The target was GrpB, a protein from Fusobacteriaceae. Its site combined helical surfaces, neighbouring loops and exposed strands, with hydrophobic patches set among charged side chains. The binder was an 86-residue minibinder with three helices. All structures and outcomes described here were predicted by computation, and none was measured.

Target sequence: MKEMEADILVSYNPEWNQKFIEERKKLLNEIQEEGIRIEHIGSTSVVGMEAVPTIDMMIGLTEFDRGIKNVKRVLKDNGYREMINHLELSERCLFIKEDDSGTRIFTALVVKVNGRLWRKKLEKKRLLSTSEEARKNYADFKRKNIEECGGNLDEYYRLKEEYFSKK

Starting binder sequence: PSEEDIRIAEELLISILKEVAEIVFSEDDDEGFNLENEEKKMKKIKKLEKKAMKVIQKYLGDSEEGKKTRKESRKIFRAYMLFFLS

At the start, binder helix 1 lay against target L87, L89 and L109, and the following loop ran past target R116, K120 and K124. Helix 2 covered target F141, while helix 3 reached from target M83 to Y138. Each mutant was built on the baseline, the best design up to that point, and compared with it. Substitutions always refer to the binder.

The predicted verdict on M53V with R78H was unchanged binding. Position 53 in helix 2 lost its contact with target Y157. In helix 3, a salt bridge to target D154 gave way to a hydrogen bond with target D7 and contact with C149. Neither original contact appeared essential, and the baseline stayed.

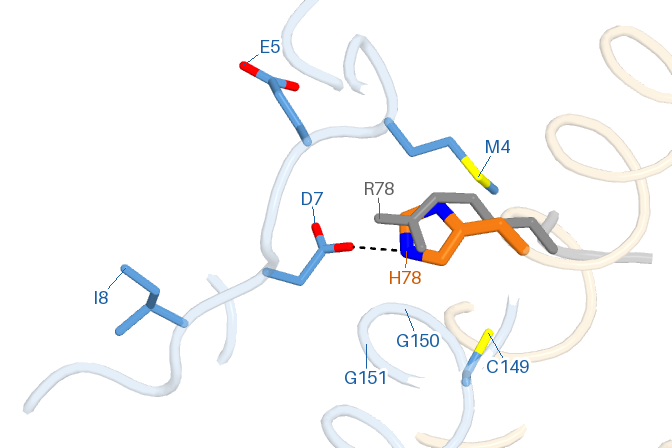
R78H near target D7 and C149, with the old side chain in gray, the new one in orange and target residues in blue. Here and below, any dashes link polar atoms that lie close in one sampled model; the text counts only contacts that most of the models share.

In the E38R and K46Q variant, the modelled interaction with the target was preserved. Both positions lay in helix 2. The new arginine still rested against target F141 but brought positive charge near target K124. The glutamine gave up the lysine's hydrogen bond to target N145 and salt bridge to E148. These polar contacts seemed to matter little, and the baseline was retained.

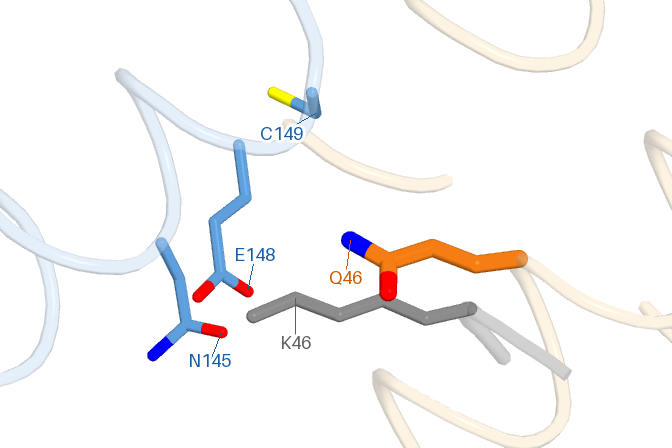
K46Q beside target N145, E148 and C149.

Model output for A79W with L85Y, both in helix 3, was impaired binding. The tryptophan extended the contacts of position 79 to target L94 and I96. The tyrosine added a hydrogen bond to target N145 but lost the leucine's contact with I146. Binder Y80, M81 and F83 also lost contacts, so the larger rings may have unsettled their neighbours. The mutant was dropped.

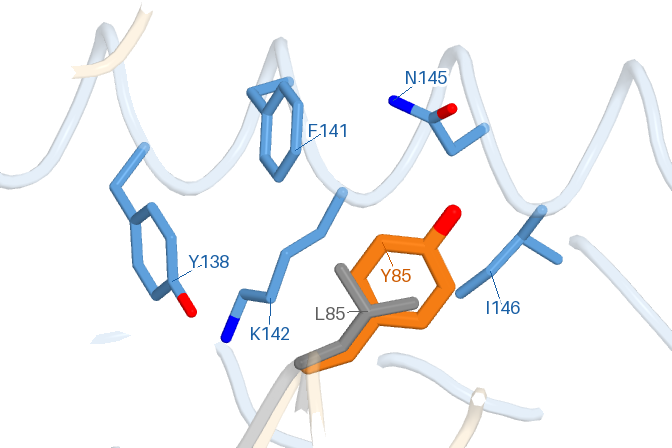
L85Y among target Y138, F141, K142, N145 and I146.

The computed verdict on K18R, R74I and L85F was essentially unchanged binding. In helix 1, R18 formed a salt bridge with target E88, and in helix 3, I74 moved from target Y157 to K160, E161 and F164. Binder F85 touched target L153 in place of I146, and its backbone hydrogen bond switched from target Y138 to K142. Binder F25, E39 and M42 lost contacts, perhaps cancelling the gains, and the baseline stood.

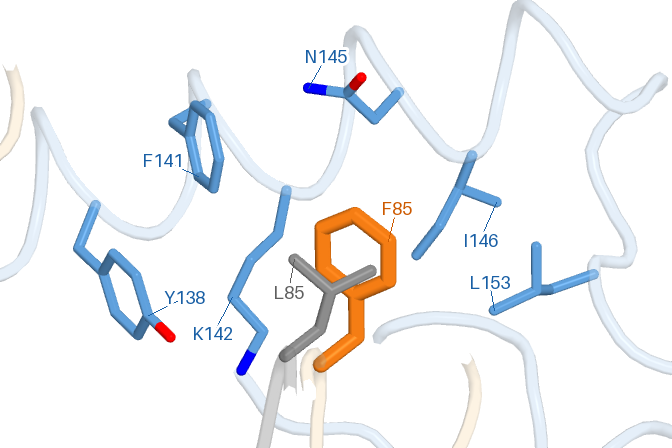
L85F with target Y138, F141, K142, I146 and L153.

In the E38N, E39R and F84L variant, the predicted interaction was weakened. Both helix 2 positions still touched target F141, but reversing the charge at 39 removed a salt bridge to target K144. Position 84 only grazed target K124 and Y138 with either side chain, so interface contacts could not show whether it contributed. None of these was kept.

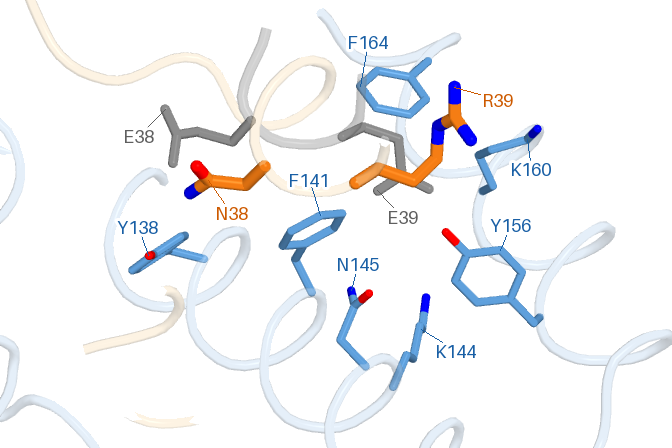
E39R and E38N near target F141, K144 and N145.

Model output for I14Q, Y80I and L85H was weaker binding. Binder Q14 kept the isoleucine's contact with target H86, while I80 held target I84 but lost M83. Binder H85 no longer reached target I146 or bonded to Y138, and neighbouring binder S86 lost a hydrogen bond to target S43. A polar ring may have suited this largely hydrophobic spot poorly, though its effect was not isolated. The baseline remained.

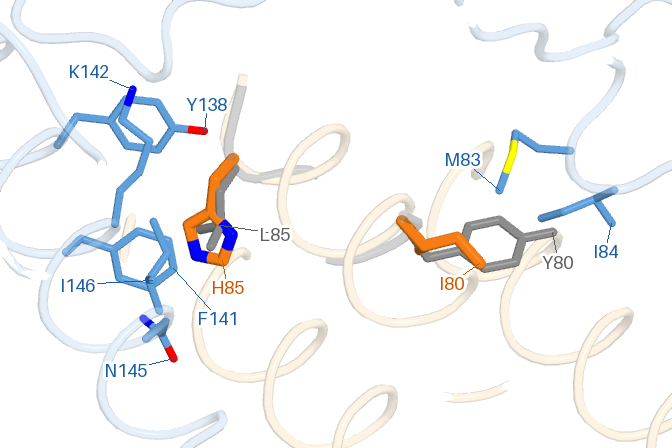
L85H and Y80I with target M83, I84, Y138, F141 and I146.

The predicted verdict on A21L with Y80E was greatly reduced binding. The binder shifted on the target, and position 21 in helix 1 moved from target L89 to L87. Position 80 left target M83 and I84 for a hydrogen bond to Y156 and a salt bridge to K160. A carboxylate was plausibly unwelcome on the hydrophobic patch that the tyrosine had covered. The pair was discarded.

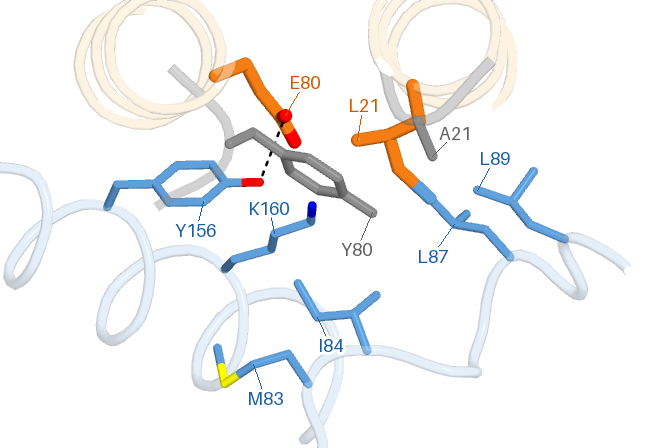
Y80E and A21L with target M83, I84, L87, L89, Y156 and K160.

In the E31H, R74V and L85V variant, the computed interaction was preserved. Loop position 31 stayed clear of the target, and V74 touched target Y156 as well as Y157. Binder V85 lost target K142 and N145 but kept F141, I146 and the backbone bond to Y138. A smaller aliphatic residue apparently could do much of the leucine's job, but the baseline did not change.

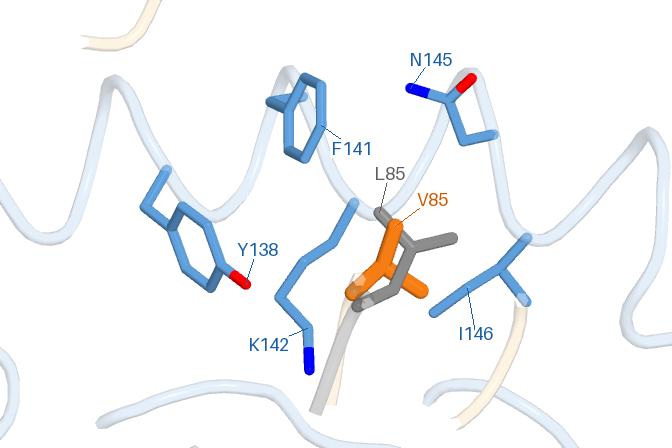
L85V among target Y138, F141, K142, N145 and I146.

Model output for F33L with Y80L was improved binding. In the loop, L33 kept target K124 and Y138 and exchanged L127 for L128. Binder L80 only brushed target I84 and L94, while binder F25 gained contact with I84 and binder D29 formed a salt bridge to target K120. Replacing the rings with leucines may have let nearby residues settle better while keeping both positions nonpolar. This mutant became the baseline.

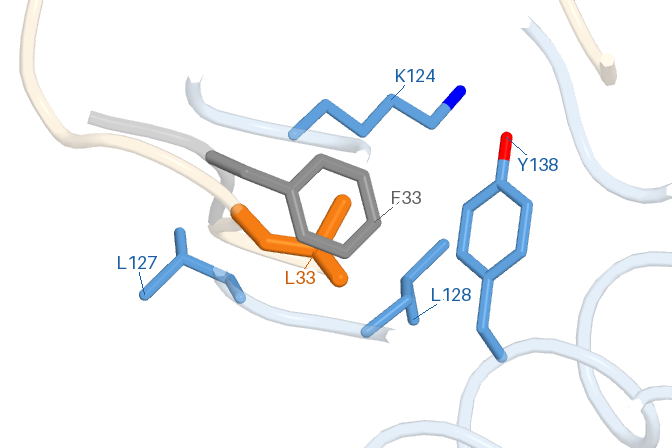
F33L against target K124, L127, L128 and Y138.

The computed verdict on A21M, D30E and A79V was improved binding. The methionine kept target L89 and reached I84 too. The valine sat against target M83, I96 and R104, which the alanine had only skimmed. Loop position 30 lost its salt bridge to target R116. Better filling of hydrophobic space was the likeliest explanation, and the earlier tryptophan mutant hinted that position 79 preferred modest bulk. All three were carried forward.

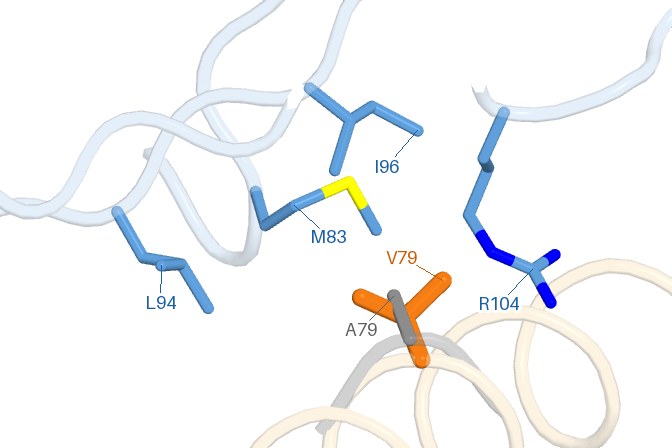
A79V beside target M83, L94, I96 and R104.

In the G32A and M53N variant, the predicted interaction held steady. The alanine gave the loop contact with target E123 and K124, where glycine had only grazed L127. Position 53 had no lasting target contact before or after. Binder E39 and L80 lost contacts, possibly offsetting the gain, and neither substitution was adopted.

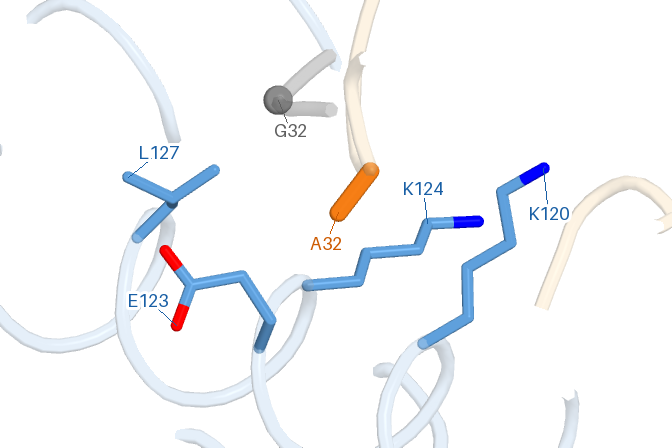
G32A near target K120, E123, K124 and L127.

Model output for E27M with L85F was impaired binding. The methionine lay against target R116 and L117 but could not keep the glutamate's salt bridge to target R92. Binder F25 lost its backbone bond to that arginine too. Binder F85 retained the leucine's contacts and added target I146. Since L85F had been tolerated in an earlier combination, the loss around R92 was the more likely cause. The baseline stayed.

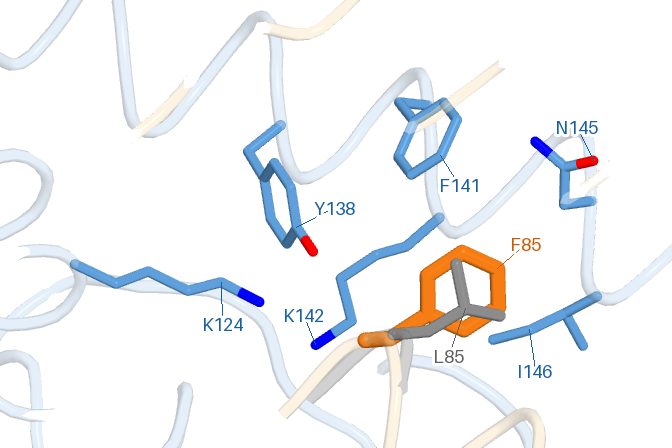
L85F with target Y138, F141, K142, N145 and I146.

The predicted verdict on K68Y, R78Q and F84S, all in helix 3, was greatly reduced binding. The mutant could not be placed reliably on the target, so its contacts were unknown. In the baseline, K68 had no regular target partner, R78 formed a salt bridge with target D7, and F84 made only glancing contact. Both mutants that replaced binder F84 had fared worse, so its ring may have supported the binder's own structure. This mutant was discarded.

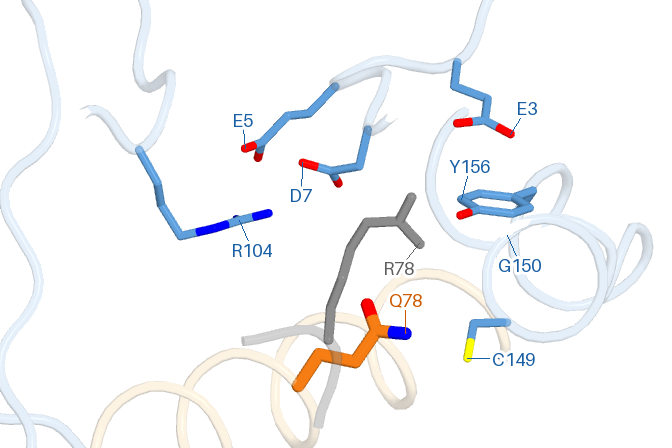
R78Q laid onto the earlier design's pose, near target E5, D7 and R104.

In the F25L and G32P variant, the modelled interaction was strengthened. At the end of helix 1, L25 lost target L89, L94 and L117 but kept L109 and the backbone bond to R92. Binder E22 took over the salt bridge to target R92 from E27, and binder D28 gained a backbone bond to target K120. The proline touched target E123 and K124, as alanine had without benefit, so any contribution may have come from stiffening the loop. Both substitutions entered the baseline.

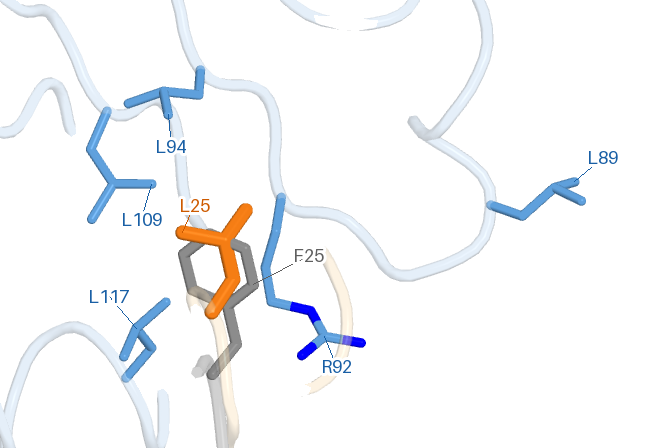
F25L among target L89, R92, L94, L109 and L117.

Model output for E30D, E39K and R78S was unaltered binding. Position 30 remained at the fringe of target K120, and K39 largely withdrew from target F141. The serine gave up the arginine's salt bridge to target D7, which again suggested that position 78 did not need a charge. The baseline was retained.

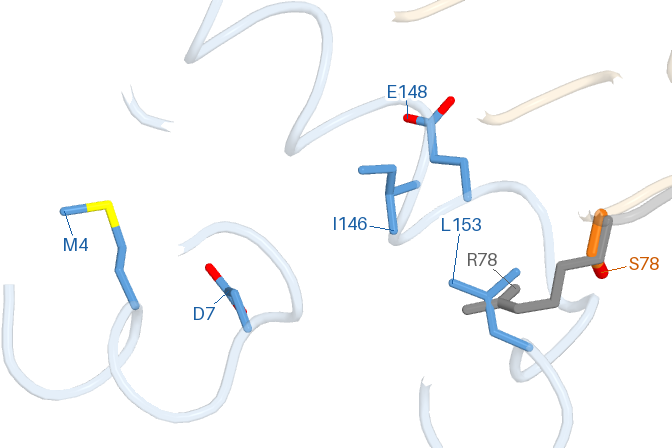
R78S near target M4, D7, I146 and L153.

The computed verdict on E30R, L35E and S86T was greatly reduced binding. Binder R30 made no sustained contact, and binder E27 and D28 lost bonds to target R116 and K120, perhaps because positive charge had entered a loop facing basic residues. In helix 2, E35 lost the leucine's hold on target N137, Y138 and F141, a largely aromatic surface ill suited to a carboxylate. Terminal T86 kept the serine's hydrogen bonds to target S43 and D56 and added contact with G42, making it the least likely culprit. The mutant was dropped.

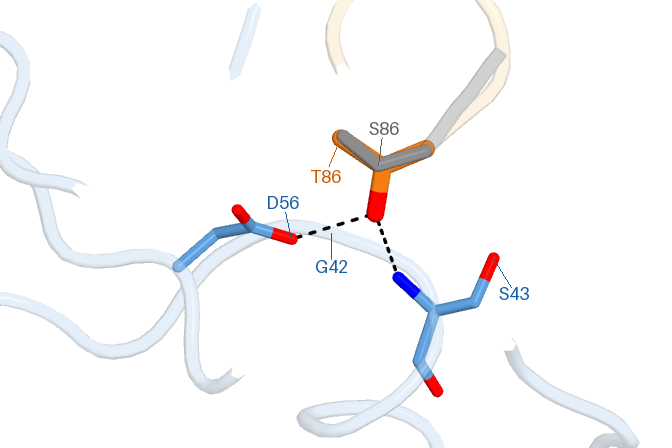
S86T beside target G42, S43 and D56.

The best design overall carried A21M, F25L, D30E, G32P, F33L, A79V and Y80L. It was predicted to bind far better than the starting design, with a confidently modelled interface.

Final binder sequence: PSEEDIRIAEELLISILKEVMEIVLSEDDEEPLNLENEEKKMKKIKKLEKKAMKVIQKYLGDSEEGKKTRKESRKIFRVLMLFFLS

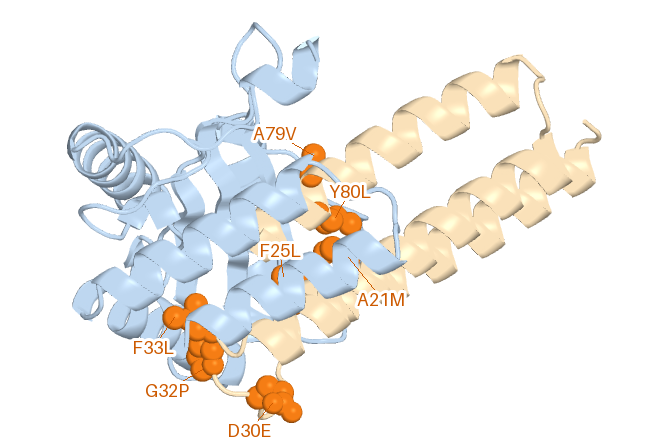
The final complex, with the target in pale blue, the binder in pale orange and side chains that differ from the start as orange spheres.

The predictions favored moderately sized nonpolar side chains across this site, although substitutions were only ever tested in groups. Binder M21 covered target I84 and L87, L25 met target L109, and V79 sat against target M83 and I96. Binder L33, L35 and L85 lined the surface around target Y138 and F141, with P32 against target E123 and K124. Binder F83, never varied, lay on target L94, T107 and L109.

The favored polar contacts were acidic residues at binder 22 and 27 to 29, facing target R92, R116 and K120, and a small hydroxyl residue at binder 86 bonding to target S43 and D56. Binder positions 46, 53, 74 and 78 appeared more forgiving. The predictions argued against negative charge at binder 35 or 80, positive charge in the acidic loop, a large ring at 79, a polar ring at 85, and replacement of binder E27 or F84.